Mutating a minibinder against a bacterial DUF1287 domain-containing protein

The surface this binder covers on its target, a bacterial DUF1287 domain-containing protein, has three parts. A short helix and the loop after it display tryptophans, a proline and a leucine. Another helix offers a largely nonpolar face, and a set of strands and their connecting loop mix nonpolar with charged side chains.

Target sequence: MGEYSSQLISDSRSDDHFFIRLASAGVERTKYKVRYDPAYVRIPYPNGDVPAGMGVCTDEIVRAYRRVGIDLQAGVHEDMKEVFWSYPKLWRMTGPDPNIDHRRVPNLMIYLTRKGSVLPIDNDPLIYRPGDIVAWELSNGLLHIGLVVVPRSRDGKRHLIVHNIGQGPKLEDALFVGRIIGHFRYQP

Starting binder, 67 residues in three helices: MMSKKERAVKAAIKRVRRLQKEFNEKNKDSSDEESARMISKVLKLMLPIYKLLGGNESLLRRFFAED

In silico complex, binder last:
Amino acid sequence: MGEYSSQLISDSRSDDHFFIRLASAGVERTKYKVRYDPAYVRIPYPNGDVPAGMGVCTDEIVRAYRRVGIDLQAGVHEDMKEVFWSYPKLWRMTGPDPNIDHRRVPNLMIYLTRKGSVLPIDNDPLIYRPGDIVAWELSNGLLHIGLVVVPRSRDGKRHLIVHNIGQGPKLEDALFVGRIIGHFRYQP
Amino acid sequence: MMSKKERAVKAAIKRVRRLQKEFNEKNKDSSDEESARMISKVLKLMLPIYKLLGGNESLLRRFFAED
């Protein structure tokens, strides 16, 4: 096995390893008690987080990435500082805010589109793989986001989701919990 | 002067800005459901623009910056 073979093996295993680690970090989140709480909180920067016992759906994505060494608070905030004009100006937002930029589904979706890979959206569950990020519009109209992980549904047809949809981080058969509006894969 | 592509992008951005204004003007009394639906409309217009421009910051700035 020459250098070519070693490099090929390394590249392949490095990518698969990252997304499996991210998915595993997501599953680990389910052992924590988290109250769903959308309150605005001032947090440190960088590497800030709201108190560990609270959070919303986006915080579980941020926390999973933190476990694998990636600070989405800083990632999103720094991108918004650079190209704020390209982000939606919602909630009367007049500038970037490191306390909440990374905690809003629209901002995460723009960031993932700019810096990650946008993947197909389809009714075929096989295209959603461990480590993928999925965003939904729920039937009540709310936006939601979660992480595709390794365990499968009871019928084996789709991977489960780790998400906080109101009851803390849960491992659920929720890939089709709503209308999928985003499908992403991100390794910086 | 402007290509078909540029006209389409500019039209989409005008729609994005109109929806953003509507969202920000209504949000005092909007339900969470109404707010999320308006945000979804904004995203549906913005995400294709990013795909089309391929992350070209100069073009994005050119089309998103207001006069």

All structures and binding outcomes here are computed predictions, and none comes from an experiment.

At the start, binder helix 1 lies along the target loop from Pro88 to Arg92. Helix 2 crosses the target's Pro106, Met109 and Ile110 and reaches the strands, while helix 3 covers target Trp85. Each design is made from, and compared with, the best one so far, called the template.

1. Here Gln20→Glu, Phe23→Glu and Phe64→Tyr together keep predicted binding steady. Binder Glu20 retains the hydrogen bond to the backbone of target Lys89, and Tyr64 rests against target Trp85 as phenylalanine did. Glu23 still meets target Leu90 but gives up Trp91, which suggests that this aromatic contact is dispensable. The starting design remains the template.

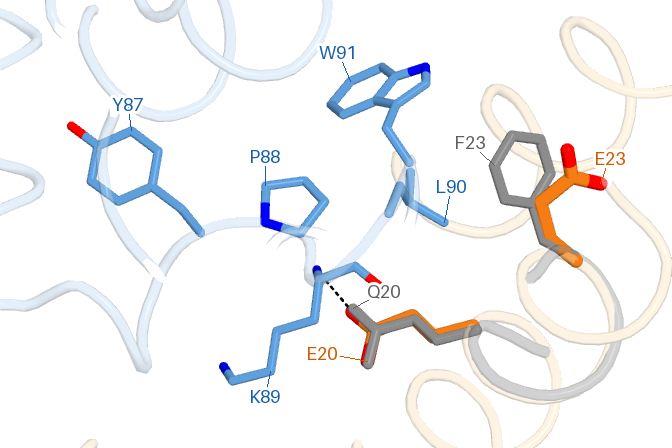
Gln20→Glu and Phe23→Glu beside target Pro88, Lys89, Leu90 and Trp91, with old side chains gray, new ones orange and target residues blue. Each close-up shows one of several predicted models, with close polar atoms joined by dashes; the discussion ignores those that don't recur across predictions.

2. As far as binding the target goes, Leu47→Ala is predicted to be detrimental. In the template, this helix 2 leucine sits against target Met109, Ile110 and Thr113. The mutant cannot be placed reliably on the target, so its contacts are unknown, but alanine is probably too short to cover that patch. Leu47 stays.

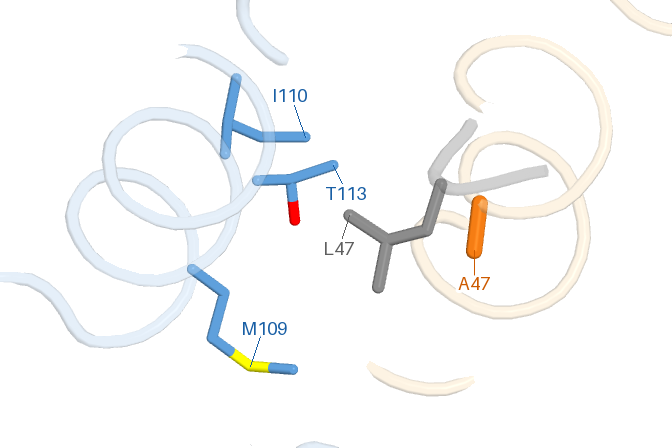
Leu47→Ala, overlaid on the template's pose, with target Met109, Ile110 and Thr113.

3. Should the binder carry Phe23→Tyr, its affinity for the target is expected to hold steady. The ring still lies against target Leu90 and Trp91, and it adds a hydrogen bond to Trp91. A new hydrogen bond often only replaces one to water, which may be why nothing is gained. The template is unchanged.

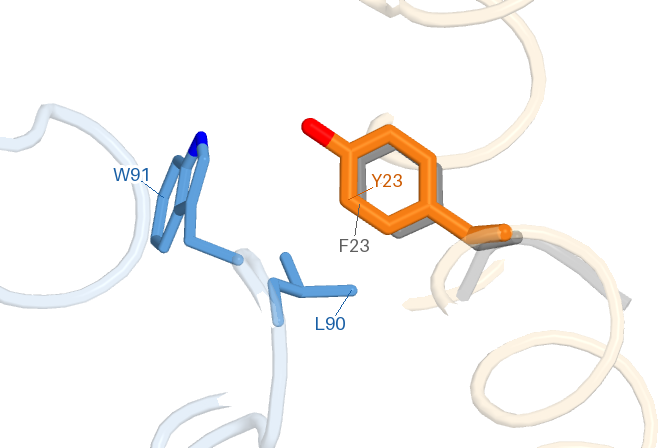
Phe23→Tyr beside target Leu90 and Trp91.

4. Here Phe23→Met, Leu47→Glu and Leu60→Phe lower predicted binding, and the binder's placement becomes uncertain. The original residues contact, respectively, the target's Leu90 and Trp91, its patch around Met109, and its Trp85. Burying the charge of Glu47 in a nonpolar patch is a plausible cause, although the three effects cannot be separated. None is kept.

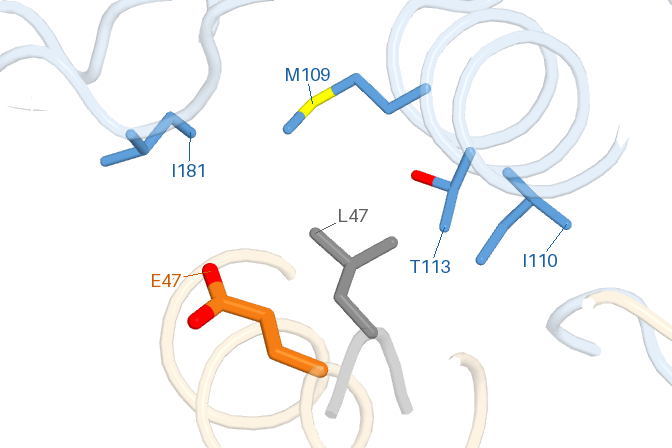
Leu47→Glu, overlaid on the template's pose, with target Met109, Ile110, Thr113 and Ile181.

5. For binding the target, Glu33→Lys is computed to be neutral. Both side chains, near the start of helix 2, touch target Asn140. When reversing a charge matters so little, the position is likely peripheral and well exposed to water. The template keeps Glu33.

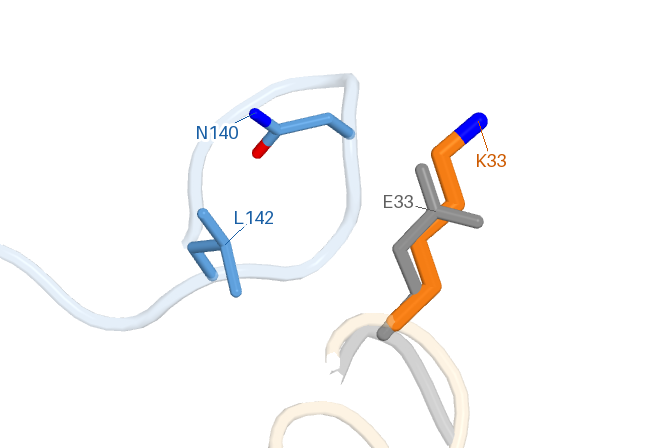
Glu33→Lys near target Asn140 and Leu142.

6. Should the binder carry Lys51→Leu, its modelled affinity stays about level. The helix 2 lysine only grazes target Val118, whereas leucine settles against it. Other contacts shift too, with binder Leu47 losing target Ile110, so gains and losses may cancel. The mutation is not carried forward.

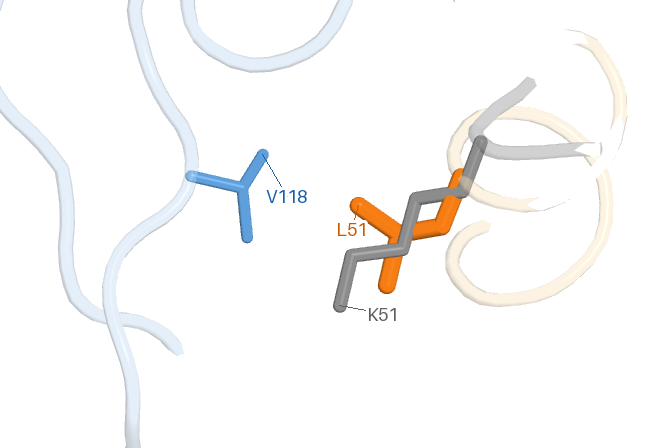
Lys51→Leu beside target Val118.

7. Here Ser30→Leu, Leu43→Val and Met46→Ile raise predicted binding. On helix 2, the smaller Val43 keeps target Pro106 and Met109 but releases Ile110, which Ile46 picks up while maintaining methionine's contact with target Pro88. Binder Ser40 now reaches target Glu137 and Leu143, and binder Ala36 reaches Gly141, although binder Ile39 loses Pro106 and Leu143. Loop position 30 makes no lasting contact before or after. Helix 2 may be seating itself better, but no single mutation can take the credit. This design becomes the template.

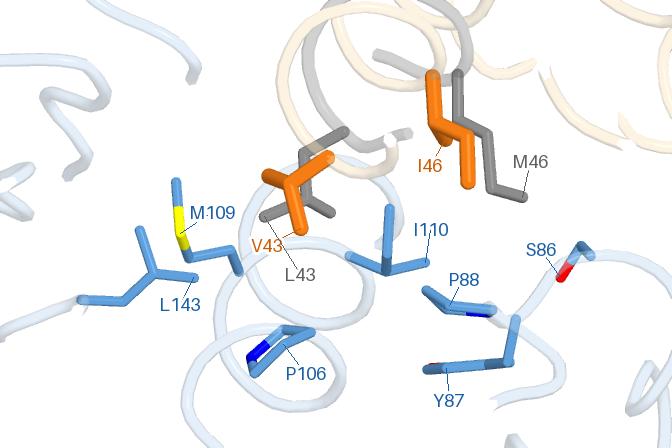
Leu43→Val and Met46→Ile among target Pro88, Pro106, Met109, Ile110 and Leu143.

8. As far as predicted binding goes, Ala36→Val, Ile46→Ala and Arg61→Ser are strongly detrimental, and no dependable complex emerges. In the template, Ala36 lies against target Gly141 and Leu142, Ile46 spans target Pro88 and Ile110, and Arg61 leans on target Trp85. Valine may crowd the first site while the shorter side chains uncover the others. All three are dropped.

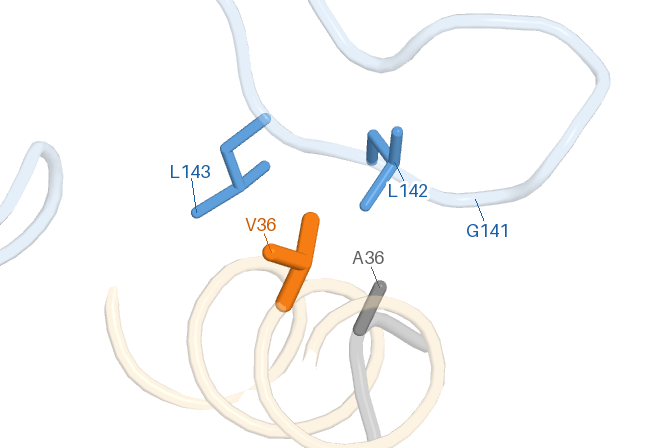
Ala36→Val, overlaid on the template's pose, with target Gly141, Leu142 and Leu143.

9. Should the binder carry Lys44→Phe, its affinity is expected to fall. In the template, this helix 2 lysine forms a salt bridge with target Glu137, despite lying near the positive Arg179. Phenylalanine instead lies against target Arg179 and Ile181, and binder Ser40 loses target Leu143. The new packing apparently does not repay these losses, and Lys44 stays.

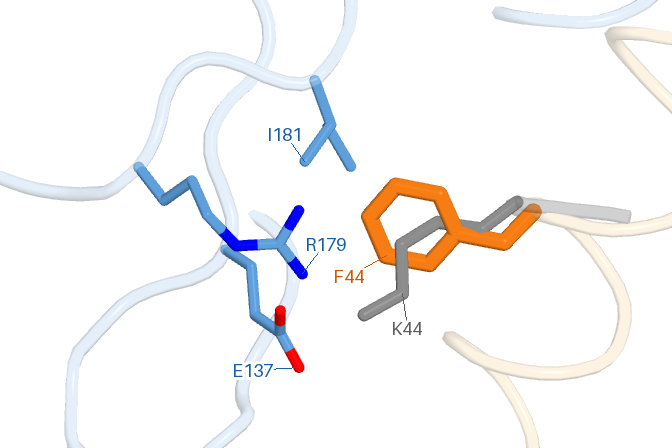
Lys44→Phe with target Glu137, Arg179 and Ile181.

10. Here Glu57→Val greatly raises predicted binding. This helix 3 position trades a salt bridge with target Arg114 for nonpolar contact with target Val83. Elsewhere, binder Val42 and Leu47 regain target Pro88 and Ile110, respectively, and binder Tyr50 adds a hydrogen bond to the backbone of target Tyr87. Valine is easier to bury than glutamate and removes a negative charge that, in the starting design, lies near target Glu82. Either effect could help the binder settle. This design becomes the template.

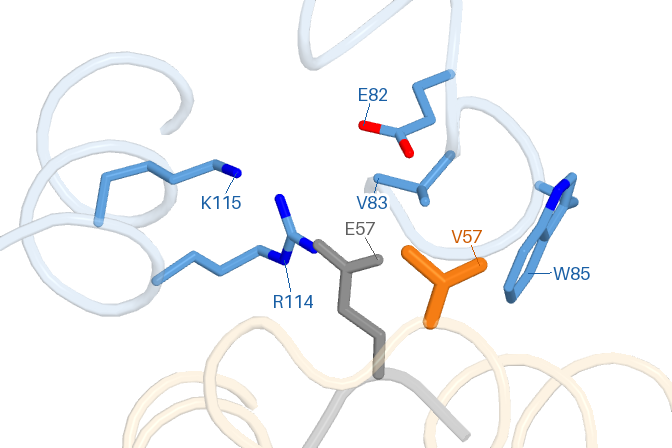
Glu57→Val among target Glu82, Val83, Trp85 and Arg114.

11. For binding the target, Leu47→Val, Gly54→Glu and Leu60→Phe are predicted to be highly detrimental, leaving the bound arrangement in doubt. The template's Leu47 covers target Met109 and Ile110, its loop residue Gly54 skims target Arg114, and its Leu60 fits against target Trp85 and Arg114. Shorter reach at 47, lost flexibility at 54 or extra bulk at 60 could each contribute. The template stands.

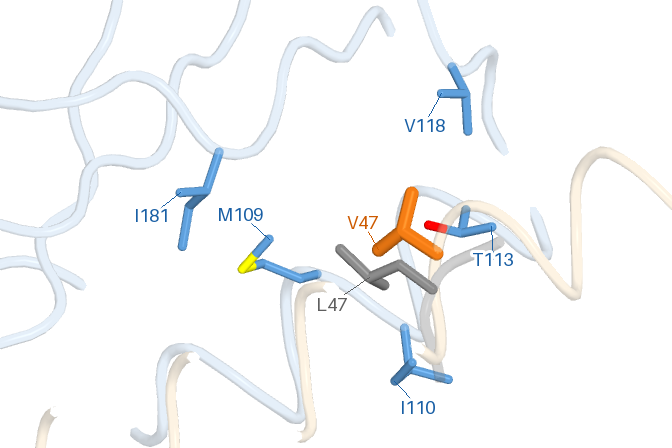
Leu47→Val with target Met109, Ile110 and Thr113.

12. Should the binder carry Leu60→Ile, its computed affinity falls sharply. Leucine on helix 3 nestles against target Trp85 and Arg114, but isoleucine hardly reaches either, and binder Tyr50 loses its hydrogen bond to target Tyr87. The two side chains are equal in size and similarly hydrophobic, so the position of the branch seems to be what matters. Leu60 stays.

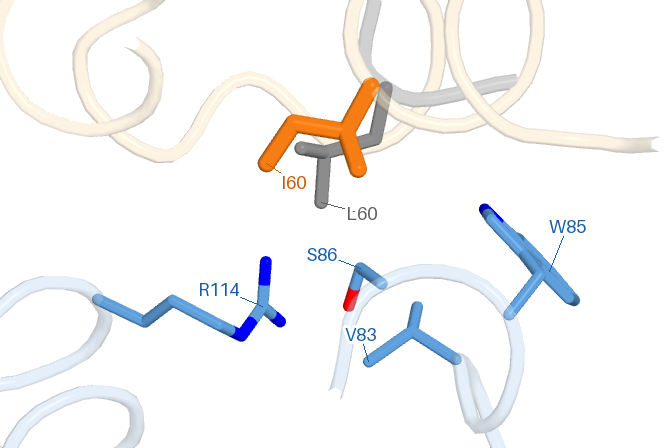
Leu60→Ile among target Val83, Trp85, Ser86 and Arg114.

13. Here Ile39→Leu, Tyr50→Asp and Leu60→Phe greatly lower predicted binding, and the mutant has no trustworthy placement. In the template, Ile39 contacts target Leu90 and Trp91, while Tyr50 hydrogen-bonds to target Ser86 and Tyr87 and lies against Ile110, Thr113 and Arg114. Aspartate could hardly fill the tyrosine's role, but the sensitive Leu60 also changes, so the cause remains open. None is kept.

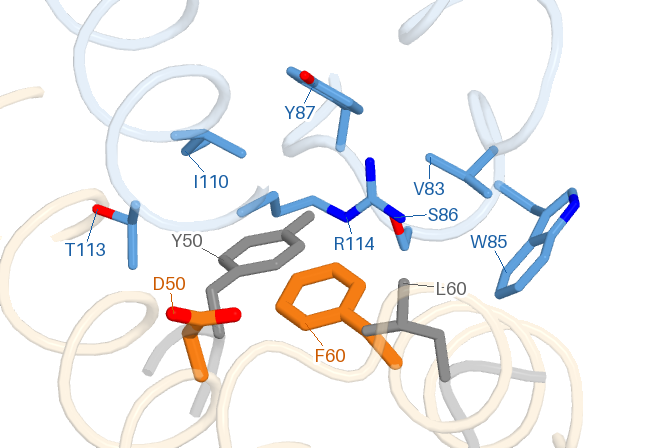
Tyr50→Asp and Leu60→Phe, overlaid on the template's pose, with target Trp85, Ser86, Tyr87, Ile110 and Arg114.

14. As far as modelled binding goes, Gln20→Glu, Phe23→Tyr and Ser40→Leu are neutral. Glu20 preserves glutamine's contacts, and Tyr23 gains packing and a hydrogen bond with target Trp91. Leu40 still touches target Glu137 but loses serine's hydrogen bond to it, along with the contact to Leu143. These effects may be small or may offset each other. The template is unchanged.

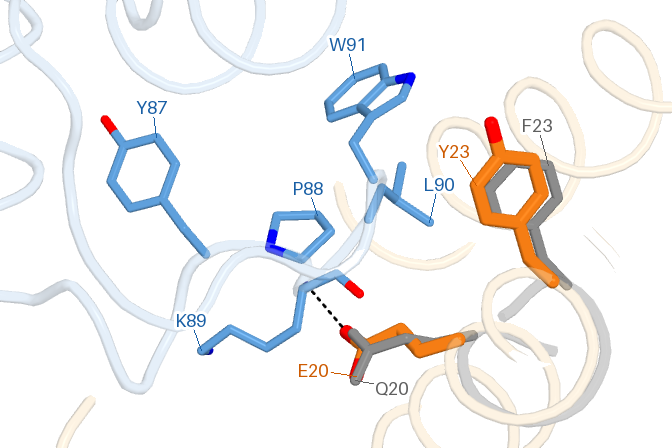
Gln20→Glu and Phe23→Tyr beside target Pro88, Lys89, Leu90 and Trp91.

15. Should the binder carry Gln20→Glu alone, its predicted affinity holds steady. Either residue touches target Pro88 and Lys89 and hydrogen-bonds to the Lys89 backbone. No salt bridge forms with that lysine, which may explain why the added charge brings no benefit. Gln20 stays.

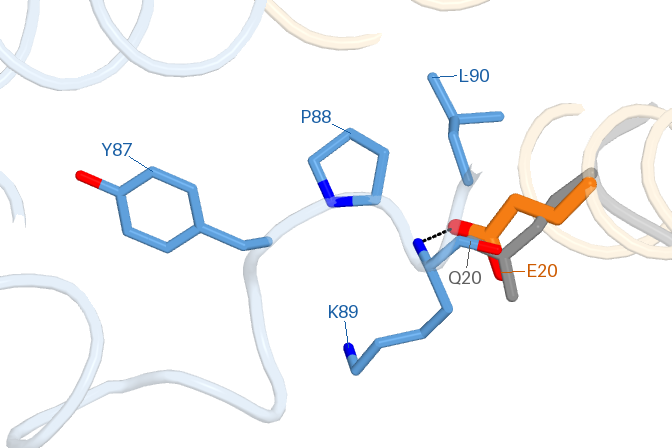
Gln20→Glu beside target Tyr87, Pro88, Lys89 and Leu90.

16. Here Asn27→Gln keeps computed binding steady. The helix 1 asparagine only brushes target Arg92, while the longer glutamine reaches target Trp91. As at position 23, extra contact with this tryptophan seems to add little, and the mutation is not adopted.

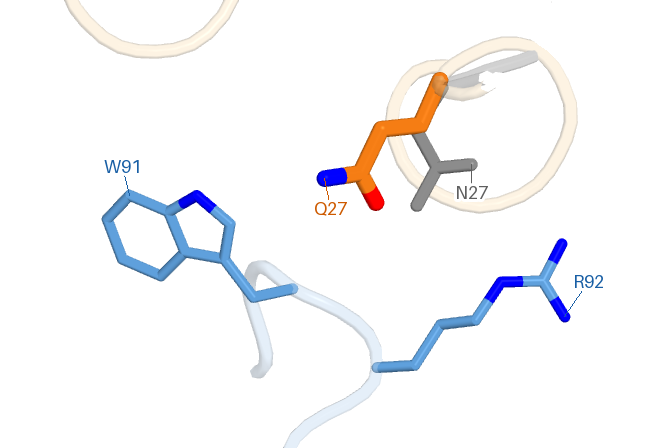
Asn27→Gln beside target Trp91 and Arg92.

The best overall is design 10, which carries Ser30→Leu, Leu43→Val, Met46→Ile and Glu57→Val. It is predicted to bind far better than the starting binder, and its interface is modelled with confidence.

Final sequence: MMSKKERAVKAAIKRVRRLQKEFNEKNKDLSDEESARMISKVVKLILPIYKLLGGNVSLLRRFFAED

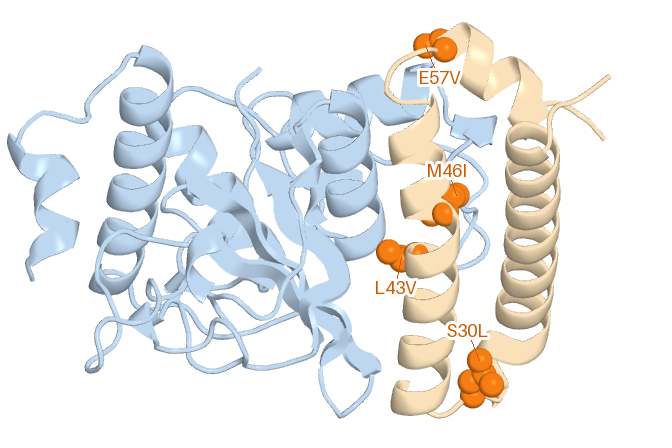
The final complex, with the target pale blue, the binder pale orange and the side chains that differ from the start as orange spheres.

The predictions favor a closely fitted, mostly nonpolar interface carried by binder helices 2 and 3. On helix 2, that means Val43 and Ile46, introduced together, over target Pro88, Pro106, Met109 and Ile110, with leucine's full reach at 47. Tyr50 supplies both a ring and hydrogen bonds, and a small residue at 36 lies against the target's strand, although neither is tested alone. On helix 3, the predictions favor valine at 57 against target Val83 and leucine's particular shape at 60 against target Trp85 and Arg114.

Charge is best judged site by site: lysine is favored at binder position 44, opposite target Glu137, whereas glutamate is disfavored at 57 despite its salt bridge. Binder positions 20, 23, 27, 33 and 51 accept changes with little predicted effect. What to avoid, by these predictions, is shortening Leu47, altering the branching of Leu60, trading Lys44 for an aromatic ring and, probably, placing acidic side chains against the target's nonpolar helical face.